# Reshaping a minibinder against FosB

A tryptophan, its broad indole ring projecting from a helix rich in acidic residues, was the landmark of this site on the metallothiol transferase FosB of Staphylococcus epidermidis.

Target sequence: MIKGINHITYSVSNIAKSIEFYRDILGADILVEGETSAYFNLGGIWLALNEEKNIPRSEIKYSYTHIAFTISDNDFEDWYIWLKENEVNILEGRDRDIRDKKSIYFTDLDGHKLELHTGSLEDRLSYYKEAKPHMNFYI

Starting minibinder, 69 residues long: MPIKTIPVRVDGRLRFATVFYRSDDRAEFEEMMRQLEELGGEAALAALLRLAAERPPDSKSASIEVKLN

Predicted complex (target, then binder):
Amino acid sequence: MIKGINHITYSVSNIAKSIEFYRDILGADILVEGETSAYFNLGGIWLALNEEKNIPRSEIKYSYTHIAFTISDNDFEDWYIWLKENEVNILEGRDRDIRDKKSIYFTDLDGHKLELHTGSLEDRLSYYKEAKPHMNFYI
Amino acid sequence: MPIKTIPVRVDGRLRFATVFYRSDDRAEFEEMMRQLEELGGEAALAALLRLAAERPPDSKSASIEVKLN
């Protein structure tokens, strides 16, 4: 039986700069630091960074693939201002209904897409059951 | 855990403080950090700096150093 996410691993081009990004900008707790790796607690998830210099990374731009972390609605504007002040690469959002809840899409230094989101799966299901009757709901 | 990052506020703006910790009593530190995270904001930073002043780097029992990011 799968019981949850054990960890997430990101390949990064510069471990020291990525440690600064996740620790100082995203507020992750650093647990382990090596010469070419680091482990964090980020929002209760084990995030692992492994340094890999000089590999192709251009394809990451073309994928919607991302990890979303929860923030409260009350913190949304504070996070947006903070990320802007730190010159984080904030991506343009899609057209959204108010019931989609709020998101900030951005990347780390190597183009890994990340999201801060104010909604839950329950919020999304409640909205979609009304607005998108063509979908199949098993929950 | 030797390092903890907590959210604080400076002049109404979100910042992060990295706390470097050395102590024989890890449970006390963890409880202090939990209370600071609950307190939040400007008050959390003020309390953190007070805790650090009480526990300087050369303390024999415990030390707290703070980096505001």

Every structure and every change in binding described here was computed, not measured. Each mutant was built on the best design so far, called the template, and compared with it. Residues belong to the binder unless identified as the target's.

## Histidine in place of Arg13

Taken alone, histidine in place of Arg13 was predicted to weaken binding. It shortened a second-strand side chain and removed most of its charge, but neither design had a reliable docking position from which to read contacts.

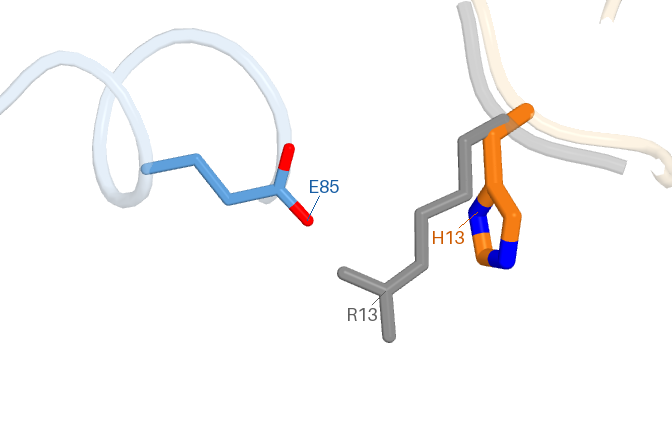
Histidine (orange) in place of Arg13 (gray), with target Glu85 (blue). Throughout, dashed lines are the polar contacts of just the one model drawn; some don't hold up in repeat predictions, and the text doesn't count them.

## Tyrosine in place of Phe16

With tyrosine in place of Phe16, the modelled binder held the target about as firmly. This added a hydroxyl to a second-strand ring, whose surroundings were uncertain in both complexes.

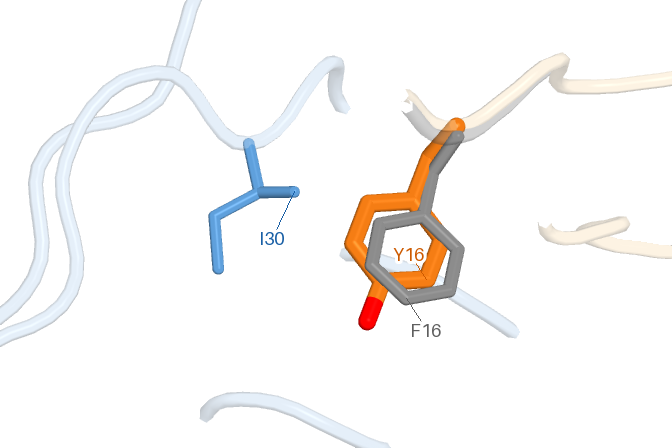
Tyrosine in place of Phe16, with target Ile30 and the old binder overlaid on the new pose.

## Histidine in place of Asn69

Modelled with the target, the mutant with histidine in place of Asn69 seemed no different as a binder. The chain's last residue stayed polar, and the docking stayed unresolved.

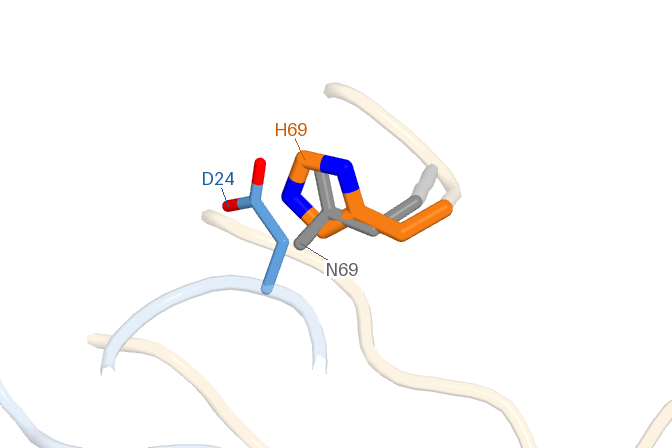
Histidine in place of Asn69, with target Asp24.

## Glutamate in place of Thr18

With glutamate in place of Thr18, the binder underperformed the template in the prediction. The second strand traded a branched, strand-favoring residue for a negative charge, but no trustworthy contacts showed whether either change mattered.

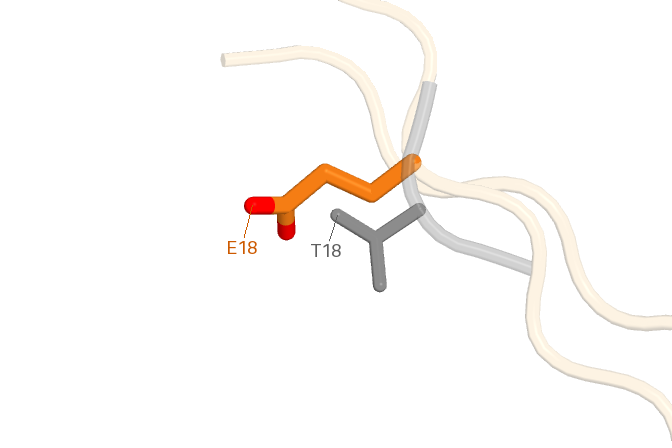
Glutamate in place of Thr18, with the old binder overlaid on the new pose.

## Tyrosine in place of Thr5

The computed effect of tyrosine in place of Thr5 was a reduction in binding. The first strand gained a bulky ring, though neither complex was certain enough to reveal a clash.

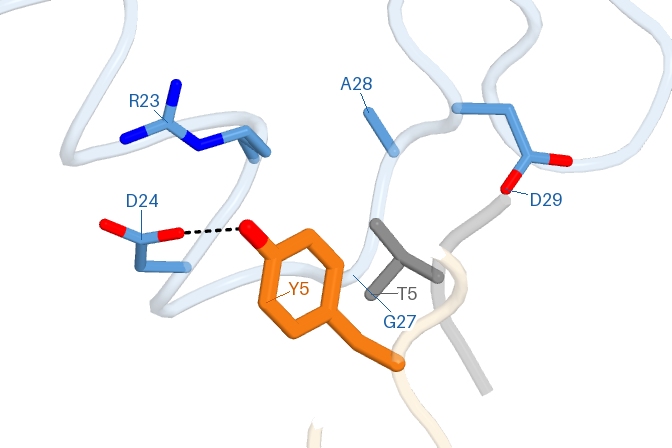
Tyrosine in place of Thr5, with target Arg23, Asp24, Gly27, Ala28 and Asp29.

## Replacing Lys4, Phe16 and Asn69

Here phenylalanine in place of Lys4, tyrosine in place of Phe16 and serine in place of Asn69 together lowered predicted binding. The replacements spanned two strands and the tail, and with the docking still unsettled, none could be singled out.

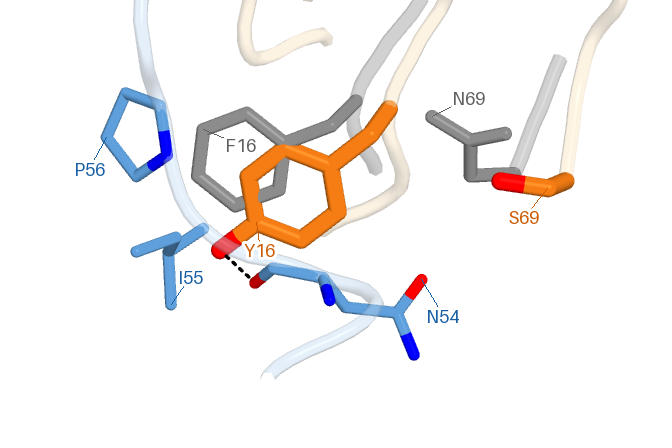
Tyrosine and serine in place of Phe16 and Asn69, with target Asn54, Ile55 and Pro56 and the old binder overlaid.

## Phenylalanine in place of Arg15

On its own, phenylalanine in place of Arg15 was expected to loosen binding. An aromatic ring displaced a charge on the second strand, with no dependable contacts to explain the loss. The starting design remained the template.

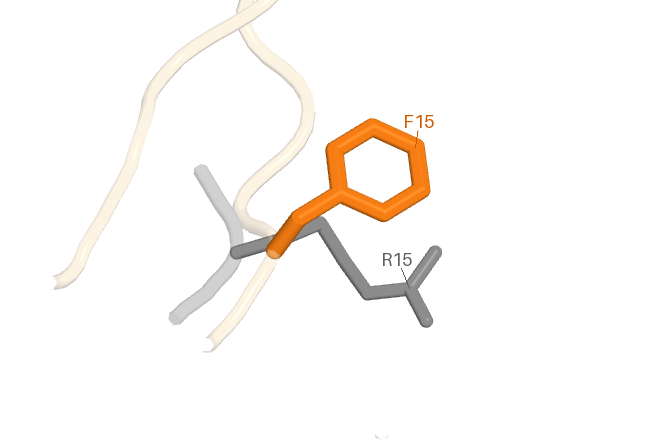
Phenylalanine in place of Arg15, with the old binder overlaid on the new pose.

## Leucine in place of Pro2

With leucine in place of Pro2, the modelled binder held the target more firmly and became the template. It now docked in a credible position, although Leu2 made no lasting target contact. Proline lacks a backbone amide hydrogen and suits strands poorly, so its removal may have steadied the first strand.

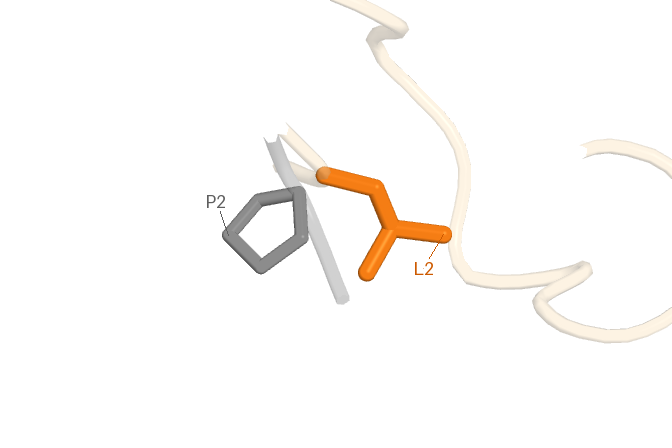
Leucine in place of Pro2.

## Replacing Asp11, Phe20 and Glu37

The mutant with asparagine in place of Asp11, tyrosine in place of Phe20 and arginine in place of Glu37 seemed a slightly stronger binder when modelled. All three were carried forward.

None of the old residues had engaged the target consistently. Now Arg37, on the first helix, formed a salt bridge with target Asp29, and second-strand Tyr20 grazed target Arg23, while Asn11 stayed unengaged in its loop. Shedding negative charge plausibly suited this acidic site, but no replacement was tested separately.

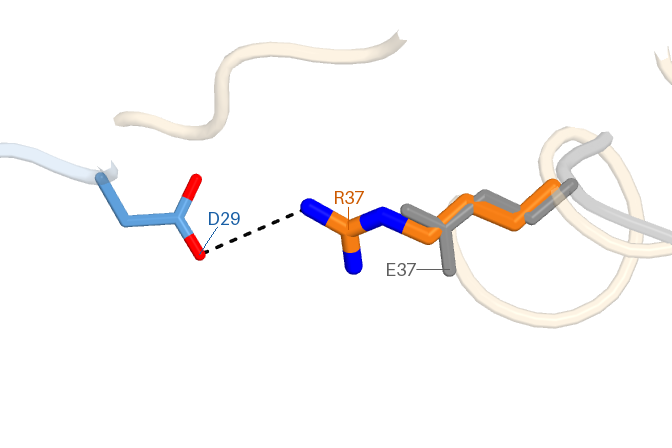
Arginine in place of Glu37, with target Asp29.

## Replacing Ile3, Thr5 and Lys67

With methionine in place of Ile3, leucine in place of Thr5 and glutamine in place of Lys67, the binder fell far below the template in predicted binding and lost its defined docking.

On the first strand, Ile3 had rested against target Ile30. Thr5 had nestled against target Gly27, hydrogen-bonded to the backbone of target Ala28 and made a backbone hydrogen bond with target Asp29. Third-strand Lys67 had bridged to target Asp24, close to the like charge of target Arg23. Losing two strand-favoring side chains may have disturbed this fit, though the replacements' effects could not be separated.

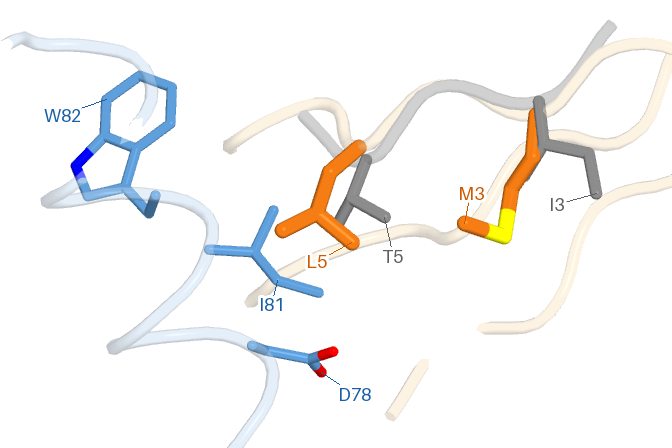
Leucine and methionine in place of Thr5 and Ile3, with target Asp78, Ile81 and Trp82 and the old binder overlaid.

## Arginine in place of Leu14

The predicted effect of arginine in place of Leu14 was neutral, and leucine stayed. From the second strand, it lay against target Asp78, Trp79 and Trp82. Arginine kept both tryptophan contacts, probably through its long hydrocarbon stem, and added a salt bridge to target Asp75. Elsewhere, target Asp24 exchanged its salt bridge with Lys67 for a hydrogen bond with Asn69.

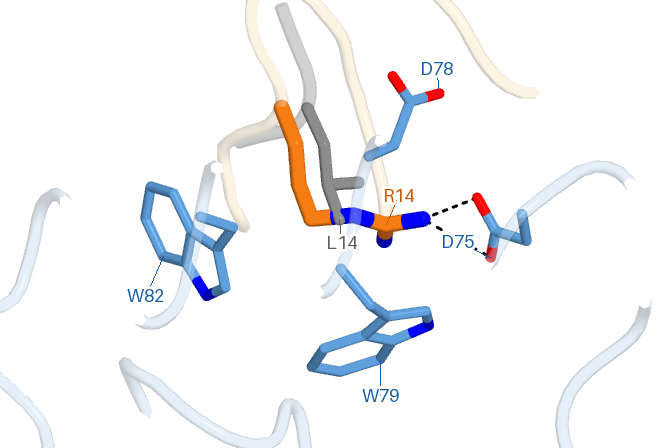
Arginine in place of Leu14, with target Asp75, Asp78, Trp79 and Trp82.

## Glutamine in place of Met32

Here glutamine in place of Met32 raised computed binding slightly and was kept. Neither residue made steady target contact from the first helix, and salt bridges from Lys4 to target Asp29 and from Lys67 to target Asp24 disappeared. The contacts did not explain the gain.

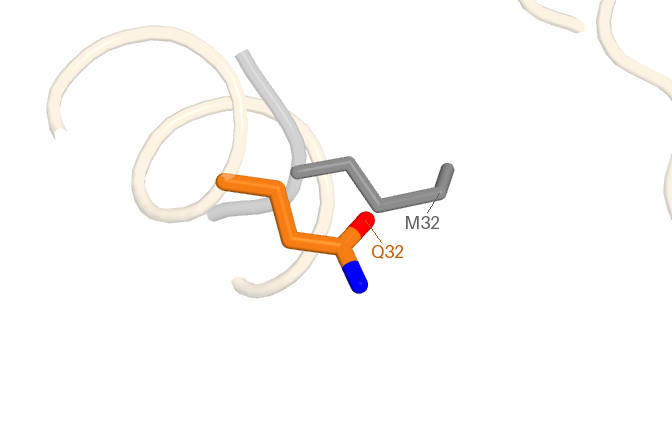
Glutamine in place of Met32.

## Histidine in place of Phe16

Taken alone, histidine in place of Phe16 was predicted to make binding far weaker. Phenylalanine had sat among target Ile25, Leu26, Gly27, Trp79 and Trp82, whereas the mutant had no convincing placement. A smaller, polar ring probably suited that hydrophobic patch poorly.

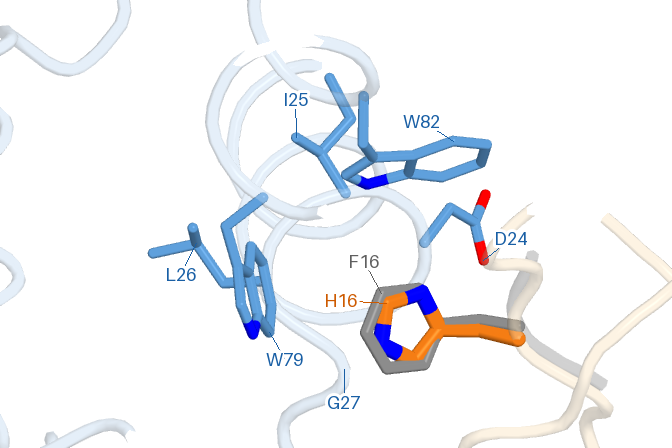
Histidine in place of Phe16, with target Asp24, Ile25, Leu26, Gly27, Trp79 and Trp82.

## Leucine in place of Gln32

With leucine in place of Gln32, the modelled binder held the target slightly less firmly. Position 32 still lacked a target partner. Lys4 regained its salt bridge with target Asp29, while Arg9 lost one with target Asp75. Since glutamine edged out both methionine and leucine, this helix position may have preferred a polar residue.

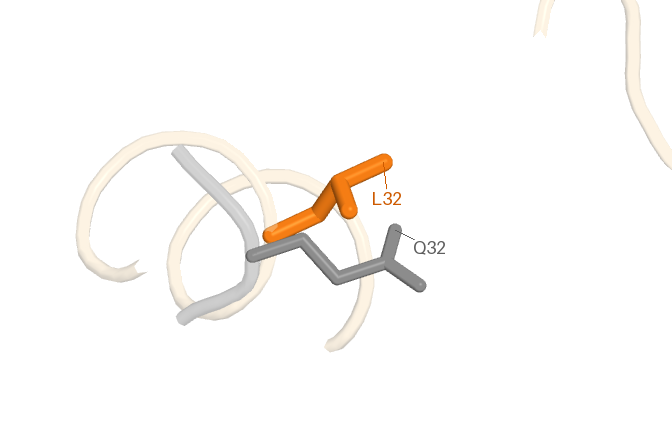
Leucine in place of Gln32.

## Lysine in place of Arg15

Modelled in the complex, the mutant with lysine in place of Arg15 seemed to bind about as well, and arginine stayed. Both long, positive side chains leaned on target Trp82, which may explain the tie. Elsewhere, Thr18 met target Arg23, Asn69 moved from target Asp24 to target Trp82, and Arg9 lost its bridge to target Asp75.

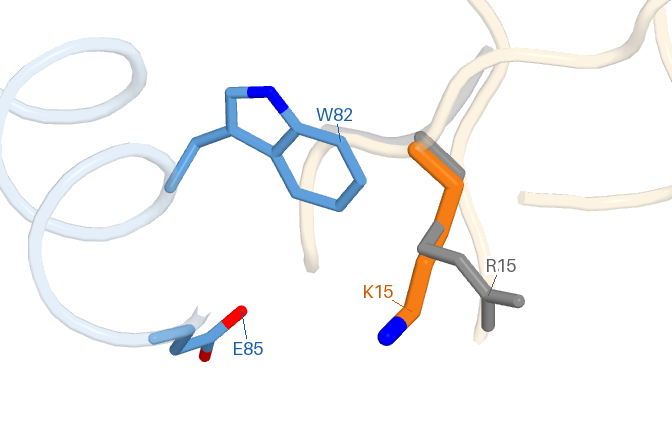
Lysine in place of Arg15, with target Trp82 and Glu85.

## Tyrosine in place of Thr5, revisited

With tyrosine in place of Thr5, the binder was predicted to underperform the template by a wide margin, and its docking became uncertain. Threonine had fitted closely along target Gly27, Ala28 and Asp29. The large ring likely could not fit there while preserving the hydrogen bonds.

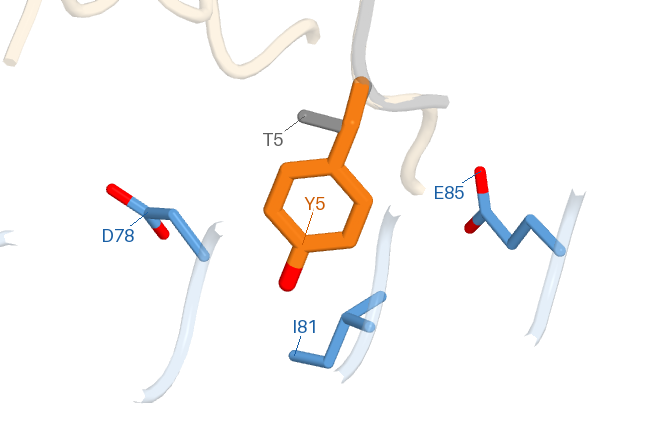
Tyrosine in place of Thr5, with target Asp78, Ile81 and Glu85 and the old binder overlaid.

## Tyrosine in place of Phe16, revisited

Against this template, the computed effect of tyrosine in place of Phe16 was a large reduction in binding. No reliable docking survived, suggesting that phenylalanine's hydrophobic seat beside target Trp79 and Trp82 could not accommodate a hydroxyl. The same replacement had been neutral in the starting design, perhaps because there was then no settled fit to spoil.

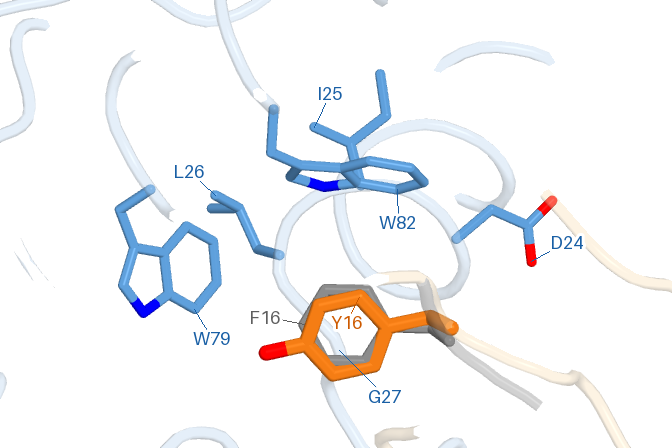
Tyrosine in place of Phe16, with target Asp24, Ile25, Leu26, Gly27, Trp79 and Trp82.

## Phenylalanine in place of Leu2

Here phenylalanine in place of Leu2 kept predicted binding steady and was not adopted. Neither residue engaged the target consistently, although Lys4 gained contact with target Asp29 and Lys67 recovered its bridge to target Asp24. The tie fitted the idea that removing proline had mattered more than adding leucine.

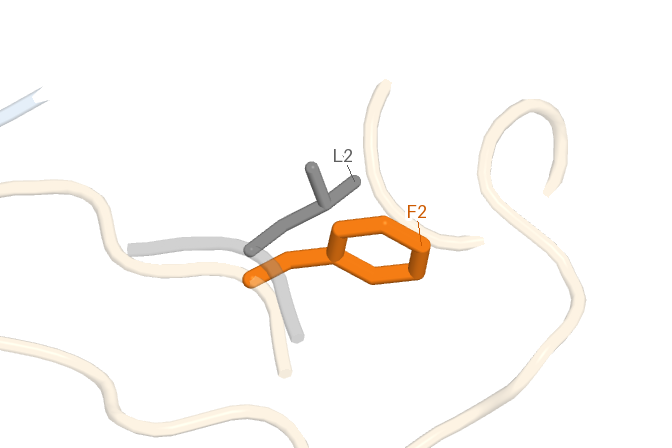
Phenylalanine in place of Leu2.

## Glycine in place of Ser23

By itself, glycine in place of Ser23 was predicted to tighten binding, and it was kept. Neither loop residue made persistent target contact, so the interface offered no explanation. Glycine tolerates unusual backbone angles and may have relaxed the loop.

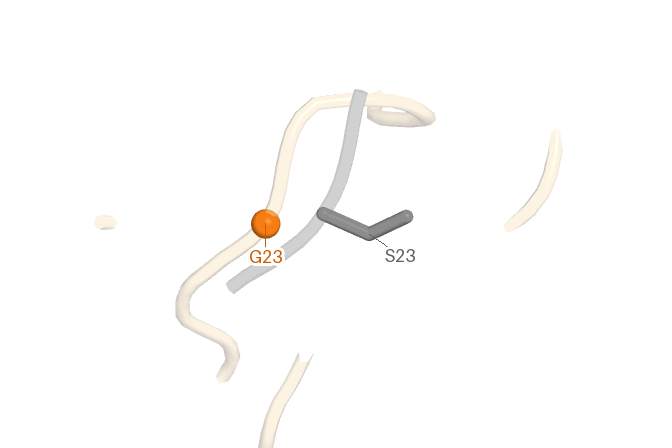
Glycine in place of Ser23.

## The resulting design

The best design combined Leu2, Asn11, Tyr20, Gly23, Gln32 and Arg37. It was predicted to bind far better than the start, with moderate confidence in its interface.

Final sequence: MLIKTIPVRVNGRLRFATVYYRGDDRAEFEEQMRQLRELGGEAALAALLRLAAERPPDSKSASIEVKLN

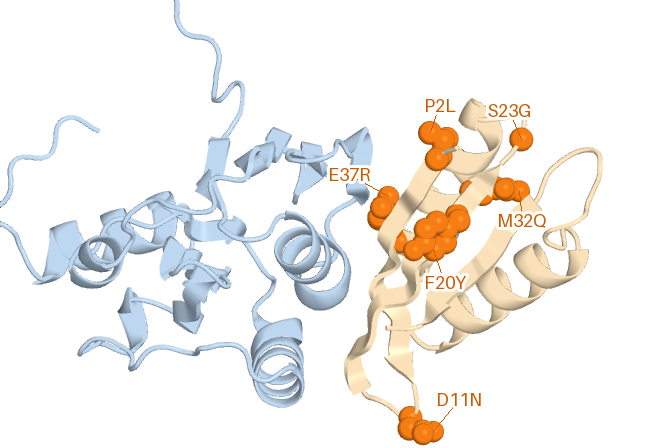
The final complex, with the target pale blue, the binder pale orange and the replaced side chains as orange spheres.

## What FosB wanted from a binder

The predictions favored phenylalanine at position 16, against target Gly27, Trp79 and Trp82, and a small, hydrogen-bonding threonine at position 5, along target Gly27 to Asp29. Nearby, hydrophobic Ile3 covered target Ile30. Positions 14 and 15 accepted side chains with enough hydrocarbon to lie against tryptophan: leucine or arginine at 14, arginine or lysine at 15.

Around this core, the best model placed positive charges opposite acids: Arg9 with target Asp75 and Asp78, Arg13 with target Glu85, and Arg37 with target Asp29. Away from direct contact, the predictions favored glycine at 23 and, slightly, glutamine at 32. They argued against proline at 2 and, most strongly, against a bulky ring at 5 or a more polar ring at 16.